Designing an antibody Fv against the chemotaxis protein CheX

The target is the chemotaxis protein CheX from an unclassified Ammoniphilus, possibly just one domain of it. All structures and outcomes here are computed, and none has been checked by experiment.

Target sequence: MDEKIAPIIEGTLESISTIIPLPVSFQSPTWFKAPVHQKELGVLVSLTGDLHIRFILDGKMDTLCKLGESMFGMQLDNQMLESFAGELGNMIVGNLSTYLAGRGYVIDITPPTVMVGETKLYGFDQAVSIPFEMETIGQLNMVIIIDKD

Starting design: VH: DVQLQESGPSLVKPSQTLSLTCSVTGDSNKIHNLSWIRKFPGNRLEYMGFVMGRFLTMYNPSLKSRISITRDTSKNQYYLDLNSVTTEDTATYYCANGGYSYWGQGTLVTVSA VL: DIVLTQSPATLSVTPGNSVSLSCRASQSIGDSVHWYQQKSHESPRLLIKYGNPRISGIPSRFSGSGSGTDFTLSINSVETEDFGMYFCQQVYHFAQTFGGGTKLEIK

In silico complex, binder last:
């Protein structure tokens, strides 16, 4: 097992708990092989530099809508929902990147890519899936793909 | 607990830019988006806009291109800039989190020659 | 813009009695309404939140009801600390709008 994955997983859990302003419960991380099957709405954000990691925040549109309504205090239309999802992914990975930079990594974060509709993502050997639950809101999934050099 | 506090000038001349700061203290890690709301004389409230994170901003169309809302994460501060003010911009200005559970105390800004 | 009309403009009540405050929207907004209390020289205080009617620290004597265009804030057994201004806010479409307010005062 690559020893660098554990602090990335731990940092990701802490970042999600920090960014999302409600209680979050995590399921155990699960390894899986390509493809990532994103069903409705997903956000791809990457770290580059000393680390090459892709993050995919995946979930139902209804769940993301409920979360956005909780955070903004208003109903979201589709365009606002897509912008919210992108910024949510950017905030989670951005917070994690700050944590990693404080530990001596020289890394950059890519702009978020919002994927609308059913999508399969290939181009990796293994990924980690971390489902998380927000009471009254629903479940989202964070996928972590560590790219080999 | 989270505390919000507005600061800035209490008097601004017409045609100038009104600039306010919202400082977040306490459990600031829980504030990721912030709204500005103002209350005119006569108790009329107006939602001005918000910022979330780095890239997501939305502004009331009534303020068009006069408004800018920004954030400095290193200082836990949010900023409101309102350009080309007139006496009709005289109001008490509030900052509030996105869920509206935390509000600043408000700051009265008078626009007068 | 979605216009919210609050009525009455002023409501006088003896402590211990119950009241209802009305907010009417110019179009259907589902149940997308927030309610605020604002006392003199204070900031607004969120009482009722769309989609989440129980807010920690808000007395249970406050309740919200309604959908579509007609919304009501109810205060059961009004207490002396309840006097002040009450505002409704639509949270259905950006930019959110507020009602003109109802002043609750002692009879």
């Amino acid at each position: 097992m690559d020893e660098k994955i554990a602090p990335i997983i731990e940092g990701t859990l802490e970042s999600i708990s920090t960014i999302i302003p409600l209680p979050v419960s995590f399921q155990s991380p699960t390894w899986f092989k390509a493809p990532v099957h994103q069903k409705e709405l997903g956000v791809l954000v990457s770290l580059t530099g000393d680390l090459h990691i892709r993050f995919i925040l995946d979930g139902k549109m209804d769940t993301l809508c409920k979360l956005g309504e909780s955070m903004f205090g208003m109903q979201l239309d589709n365009q606002m929902l897509e912008s919210f999802a992108g910024e949510l992914g950017n905030m989670i990975v951005g917070n994690l990147s700050t944590y990693l930079a404080g530990r001596g990594y020289v890394i950059d974060i890519t702009p978020p890519t919002v994927m609308v509709g059913e999508t399969k993502l290939y181009g990796f050997d293994q990924a980690v899936s971390i489902p998380f639950e927000m009471e009254t809101i629903g479940q989202l999934n964070m996928v972590i793909i560590i790219d080999k050099d | 607990d989270v505390q919000l506090q507005e600061s800035g000038p209490s008097l601004v001349k017409p045609s100038q830019t009104l600039s306010l700061t919202c400082s977040v203290t306490g459990d600031s890690n829980k504030i990721h988006n912030l709204s500005w709301i103002r209350k005119f004389p006569g108790n009329r409230l107006e939602y001005m806009g918000f910022v979330m994170g780095r890239f997501l901003t939305m502004y009331n169309p009534s303020l068009k291109s006069r408004i800018s809302i920004t954030r400095d994460t290193s200082k836990n501060q949010y900023y409101l800039d309102l350009n080309s003010v007139t006496t009709e911009d005289t109001a008490t200005y509030y900052c509030a989190n996105g869920g509206y559970s935390y509000w600043g105390q408000g700051t009265l800004v008078t626009v007068s020659a | 813009d979605i216009v919210l009309t609050q009525s009455p403009a002023t409501l006088s009540v003896t402590p211990g009695n119950s009241v209802s405050l009305s907010c009417r929207a110019s179009q259907s907004i589902g149940d997308s309404v927030h309610w605020y209390q604002q006392k003199s020289h204070e900031s607004p205080r969120l009482l009722i939140k769309y989609g989440n009617p129980r807010i920690s620290g808000i007395p249970s004597r406050f309740s919200g009801s309604g959908s579509g265009t007609d919304f009501t804030l109810s205060i059961n057994s009004v207490e002396t600390e309840d006097f002040g201004m009450y505002f409704c806010q639509q949270v259905y479409h950006f930019a959110q709008t507020f009602g003109g307010g109802t002043k609750l005062e002692i009879k």

Binder residues carry H: for the heavy chain or L: for the light chain, and target residues have no prefix. Numbering runs sequentially along each chain and follows no antibody scheme.

The starting Fv sits across several target helices and their adjoining loops. In CDR-H1, H:K30, H:H32 and H:N33 hydrogen-bond to the target backbone at S17, T18, I19 and M71. CDR-H2 covers a largely hydrophobic surface made of F72, M80, F84 and M91, along with neighbouring S83, E87 and N90. CDR-H3 meets G73, while CDR-L3 lies along the loop from G73 to Q75. Each step is compared with the reference, the best design up to that point.

Step 1. What does H:L56F do in CDR-H2? Prediction: a gain, and the swap enters the reference. The leucine rests against F72, S83 and E87. Phenylalanine keeps these partners and also reaches M80 and F84, while H:N33 picks up F72 and H:F50 picks up M80. The broader ring probably covers this patch of aromatic and methionine side chains more fully.

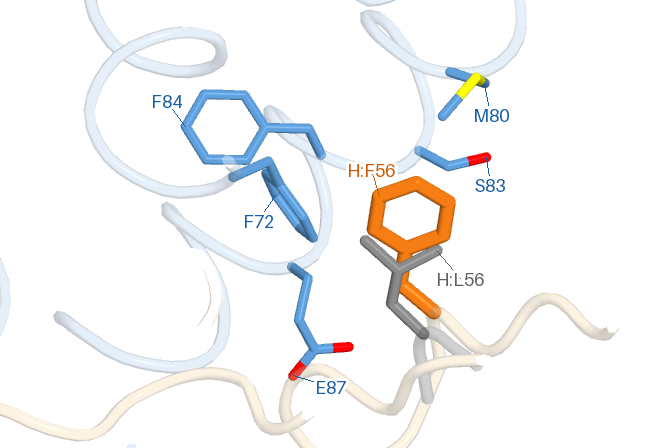
H:L56F beside target F72, M80, S83, F84 and E87, with the old side chain in gray, the new one in orange and target residues in blue. Only one of the repeated predictions is pictured each time, with dashes for its possible hydrogen bonds; the text counts only contacts that most of the models share.

Step 2. How does H:G99R in CDR-H3 fare? Prediction: a loss, so glycine stays. The glycine makes a main-chain hydrogen bond with M71. Arginine instead bonds to the backbone of S70 and leans on M71, but H:Y100 and L:H34 both lose their contact with G73. A long side chain here may disturb the way the surrounding residues meet the target loop.

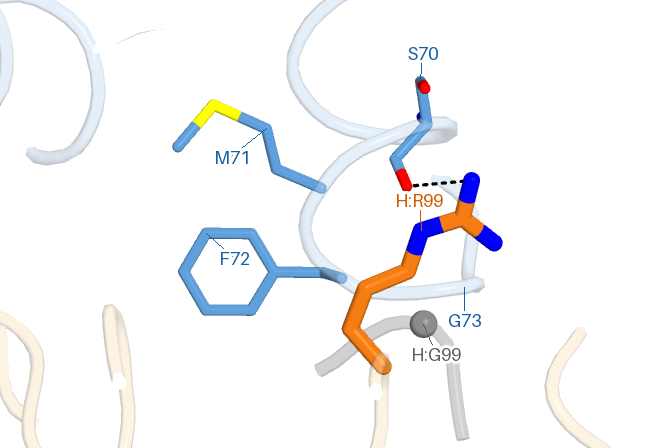
H:G99R with target S70, M71, F72 and G73.

Step 3. What follows from H:M52F in CDR-H2? Prediction: the swap is helpful and is carried forward. Methionine contacts F72, F84, E87 and M91, and phenylalanine adds M71 and L88. Elsewhere, H:K30 gains hydrogen bonds to the backbone of S17 and I20 and settles against P21, while H:F55 gives up its backbone bond to E87 and its contact with N90. A rigid aromatic ring seems to fill this hydrophobic hollow better than a slender, flexible chain.

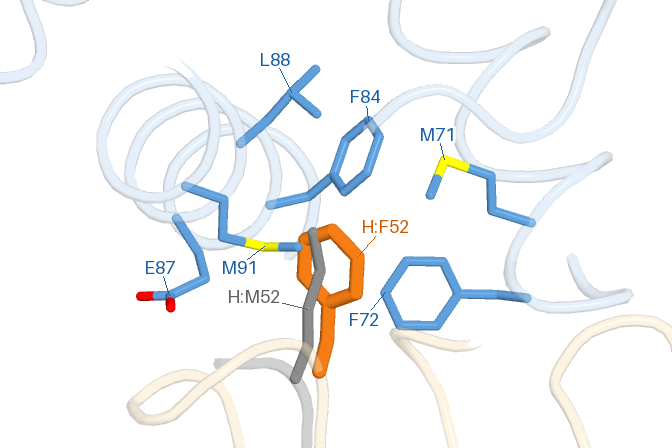
H:M52F among target M71, F72, F84, E87, L88 and M91.

Step 4. What is the effect of H:Y100K in CDR-H3? Prediction: no appreciable change, and the reference stands. The tyrosine lies against G73, whereas lysine only grazes F72. L:Y50 loses its hydrogen bonds to the backbone of E69 and M74, and H:H32 gains one to the backbone of T18. Either the lost contacts matter little or the new bond offsets them.

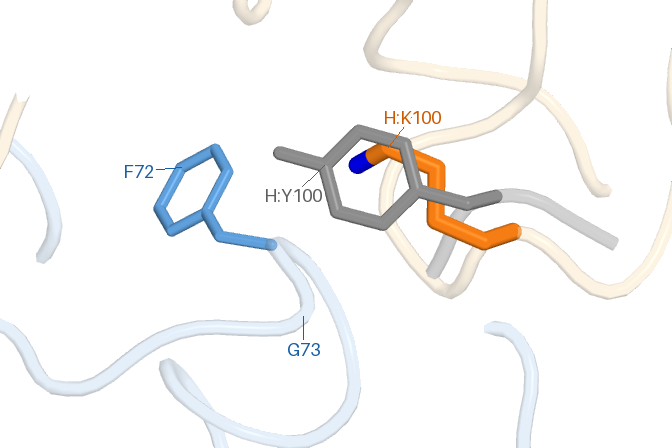
H:Y100K near target F72 and G73.

Step 5. How does L:Q96V in CDR-L3 compare? Prediction: it is harmless but no improvement, and it is not kept. Glutamine and valine both sit against M74. With valine, H:Y47 and H:F50 also reach that methionine, and H:H32 bonds to the backbone of T18. The extra contacts bring no clear benefit, and this position appears to accept either a polar or a small hydrophobic side chain.

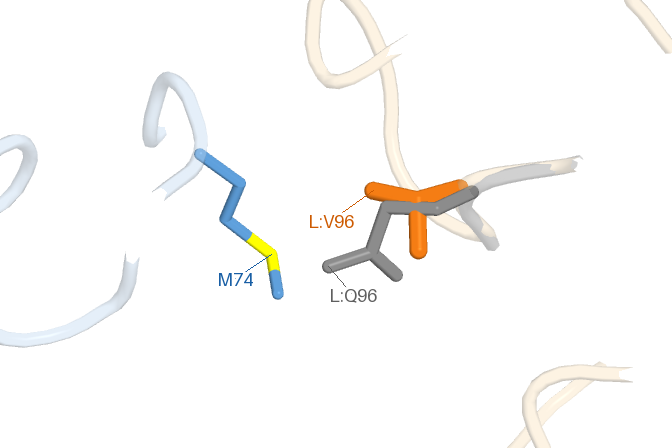
L:Q96V next to target M74.

Step 6. What happens when H:H32A and H:G99Y are made together? Prediction: a large loss, and neither swap is retained. The histidine bonds to the backbone of I19 and nestles against I19 and M91, which alanine hardly reaches. The glycine only skims the stretch from S70 to G73, while tyrosine contacts P21, L22 and S70 and hydrogen-bonds to S70. H:K30 also loses its hold on S17, I20 and P21. Weaker anchoring by CDR-H1 and added bulk in CDR-H3 are both plausible causes, and this step cannot separate them.

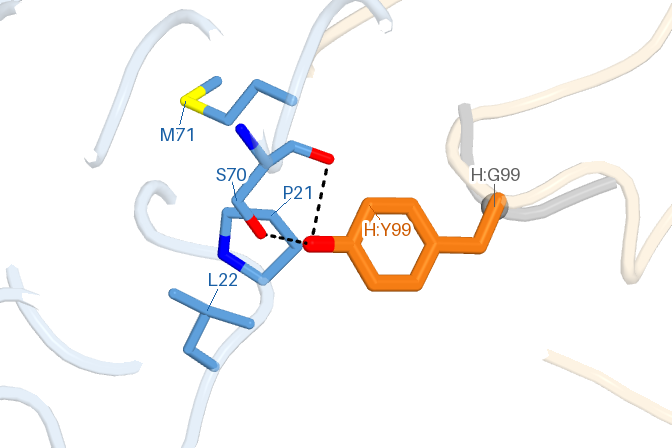
H:G99Y with target P21, L22, S70 and M71, with the old binder overlaid on the new pose.

Step 7. What does H:G99Q do on its own? Prediction: it is harmful, and the reference is unchanged. Glutamine presses on M71, which glycine only brushes, and L:Y50 loses its bonds to the backbone of E69 and M74. Those bonds also disappear in step 4 at no evident cost, so they are an incomplete explanation. Since neutral glutamine and charged arginine both do worse, the likelier issue is limited room or a need for glycine's flexibility.

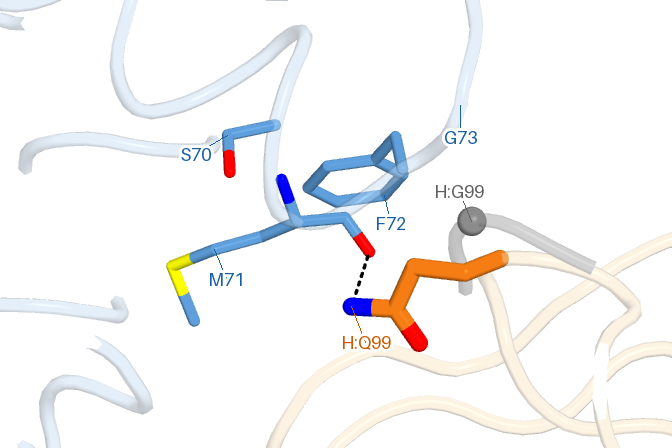
H:G99Q with target S70, M71, F72 and G73.

Step 8. What comes of H:F56L, now that H:F52 is present? Prediction: a large loss, so phenylalanine remains. Leucine holds on to F72 and S83 but gives up M80, F84 and E87. This reverses step 1 and shows that the ring at H:56 still matters with another ring at H:52. Both touch F72 and F84, and they probably work as a continuous hydrophobic surface.

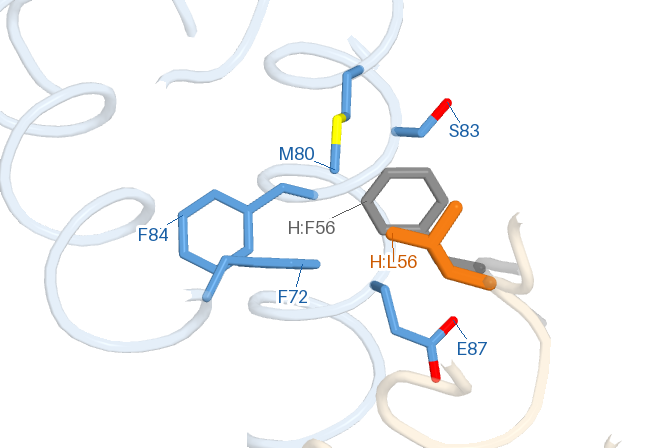
H:F56L beside target F72, M80, S83, F84 and E87.

Step 9. How does H:G53E in CDR-H2 fare? Prediction: it is very harmful and is dropped. The glycine lies just within reach of E87 and M91. With glutamate, the complex cannot be modelled with confidence, so there are no new contacts to interpret. Crowding, repulsion from E87 or a distorted loop could each be responsible.

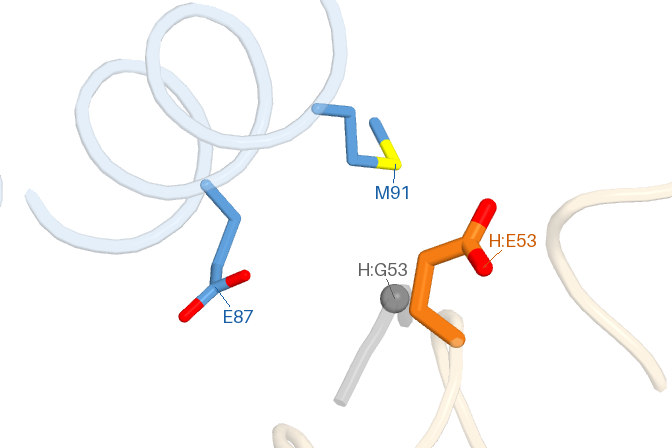
H:G53E near target E87 and M91.

Step 10. What is the result of pairing H:G99F with L:Y50H? Prediction: the pair brings a large loss and is set aside. Phenylalanine lies on F72 and G73, which glycine scarcely touches. In CDR-L2, the tyrosine bonds to the backbone of E69 and M74, but histidine finds no lasting partner. H:H32 moves its backbone bond from I19 to T18, H:F50 trades M80 for M74, and H:Y100 leaves G73. Neither swap is isolated, though the result fits the pattern of side chains faring poorly at H:99.

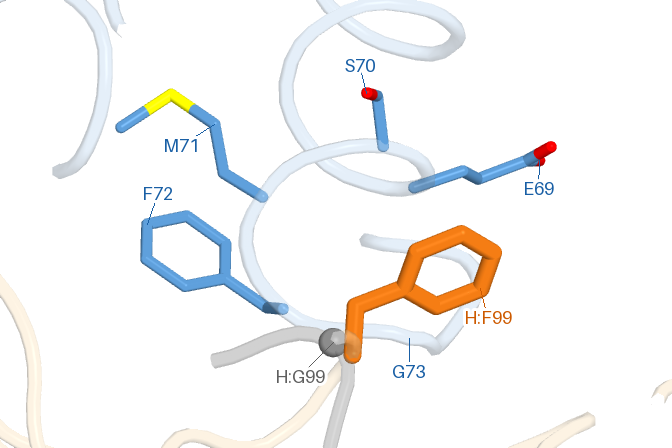
H:G99F with target E69, S70, M71, F72 and G73.

Step 11. What do H:M58E and H:G98L do together? Prediction: a gain, and both swaps join the reference. Glutamate at H:58 lies against M80, as methionine does. At H:98, faint contacts with M71 and F72 give way to equally faint ones with F72 and G73. Nearby, H:Y100 moves from G73 to a hydrogen bond with the backbone of P21, H:H32 bonds to the backbone of T18, and H:F50 reaches M74, while L:Y50 loses its bonds to E69 and M74. The swapped residues' own contacts do not explain the gain. It may come from this rearrangement, and neither swap can take the credit alone.

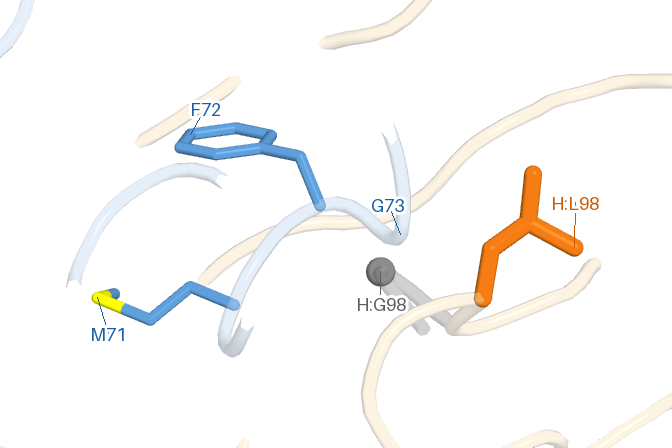
H:G98L near target M71, F72 and G73.

Step 12. How does the light-chain pair L:Y50D and L:F94I compare? Prediction: the combination is very harmful, and the reference keeps both aromatic residues. L:Y50 is now only in light contact with E69 and M74, and aspartate there puts a negative charge close to that of E69. Isoleucine at L:94 touches M74 and M80, just as phenylalanine does. Charge repulsion is the more visible suspect, but the smaller side chain at L:94 may also contribute.

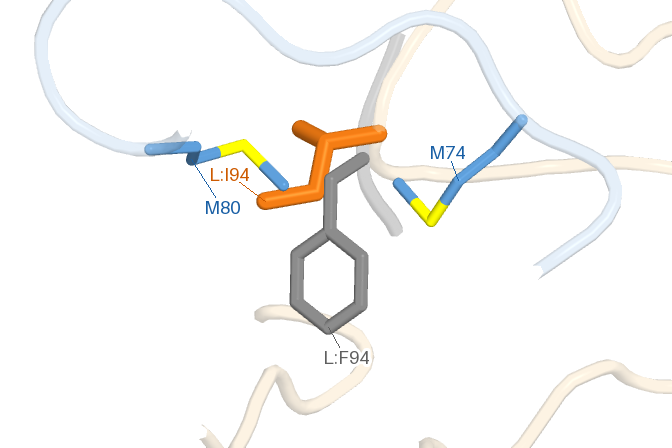
L:F94I beside target M74 and M80.

Step 13. What does the charge reversal H:R54E do in CDR-H2? Prediction: neither gain nor loss, so arginine stays. Both residues hydrogen-bond to E87 through their own backbone. That bond does not need a particular side chain, which probably explains why an acid is tolerated here, unlike at neighbouring H:53.

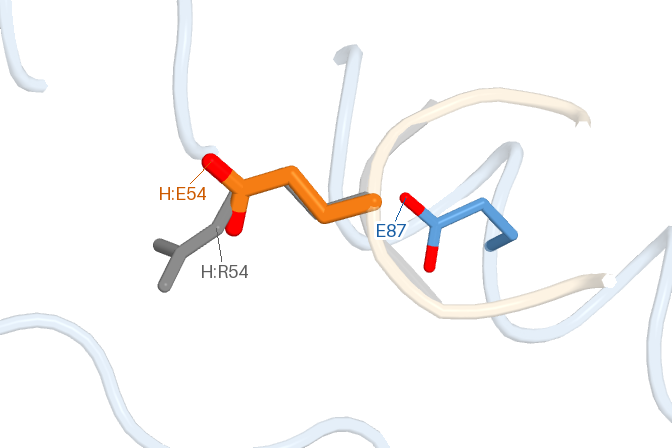
H:R54E next to target E87.

Step 14. What is the effect of H:N33P in CDR-H1? Prediction: the swap is harmless, with no advantage, and is not adopted. Asparagine bonds to the backbone of M71 and touches F72. Proline cannot donate that bond, but it fits against both residues, and H:N97 bonds to the M71 backbone instead. H:Y100 gains contact with L22 and a bond to S70, while H:K30 loses its bond to S17 and H:H32 loses its T18 bond and its packing against I19. These exchanges appear to balance.

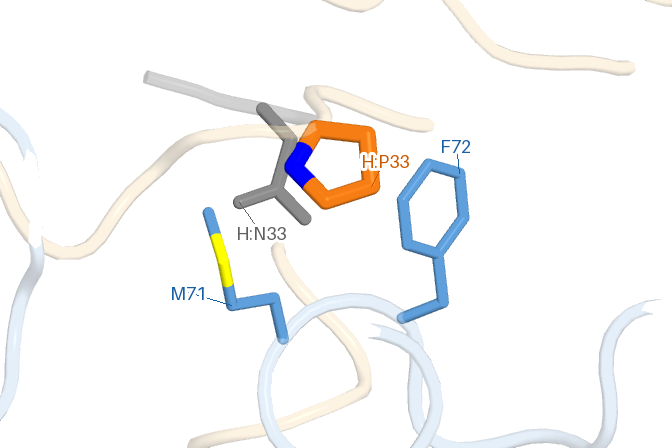
H:N33P with target M71 and F72.

The best design overall is the reference from step 11, carrying H:M52F, H:L56F, H:M58E and H:G98L. It shows a large predicted gain over the start, and its interface is modelled with confidence.

Final design: VH: DVQLQESGPSLVKPSQTLSLTCSVTGDSNKIHNLSWIRKFPGNRLEYMGFVFGRFFTEYNPSLKSRISITRDTSKNQYYLDLNSVTTEDTATYYCANLGYSYWGQGTLVTVSA VL: DIVLTQSPATLSVTPGNSVSLSCRASQSIGDSVHWYQQKSHESPRLLIKYGNPRISGIPSRFSGSGSGTDFTLSINSVETEDFGMYFCQQVYHFAQTFGGGTKLEIK

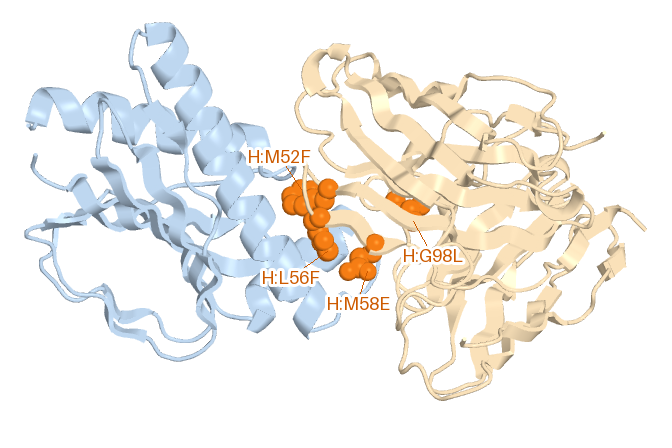
The whole final complex, with the target in pale blue, the binder in pale orange and side chains that differ from the start as orange spheres.

Against this target, the predictions favor aromatic coverage of the hydrophobic surface around F72 and F84. Phenylalanine at H:52 reaches toward M71, L88 and M91, and phenylalanine at H:56 extends the coverage to M80. Around this core, the best design has H:K30 and H:H32 bonding to the target backbone between S17 and I20, and H:F50 and CDR-L3 enclosing M74. H:E58 and H:L98 are supported only as a pair. H:33, H:54, H:100 and L:96 each tolerate the one alternative tried, without benefit.

The predictions also favor keeping glycine at H:53 and H:99 and avoiding a return to leucine at H:56. On the weaker evidence of paired swaps, they argue against trimming H:H32 to alanine or placing an acid at L:50, next to E69. Added contacts help most clearly when they fill the hydrophobic core, whereas those made by a side chain at H:99 come with a predicted loss every time.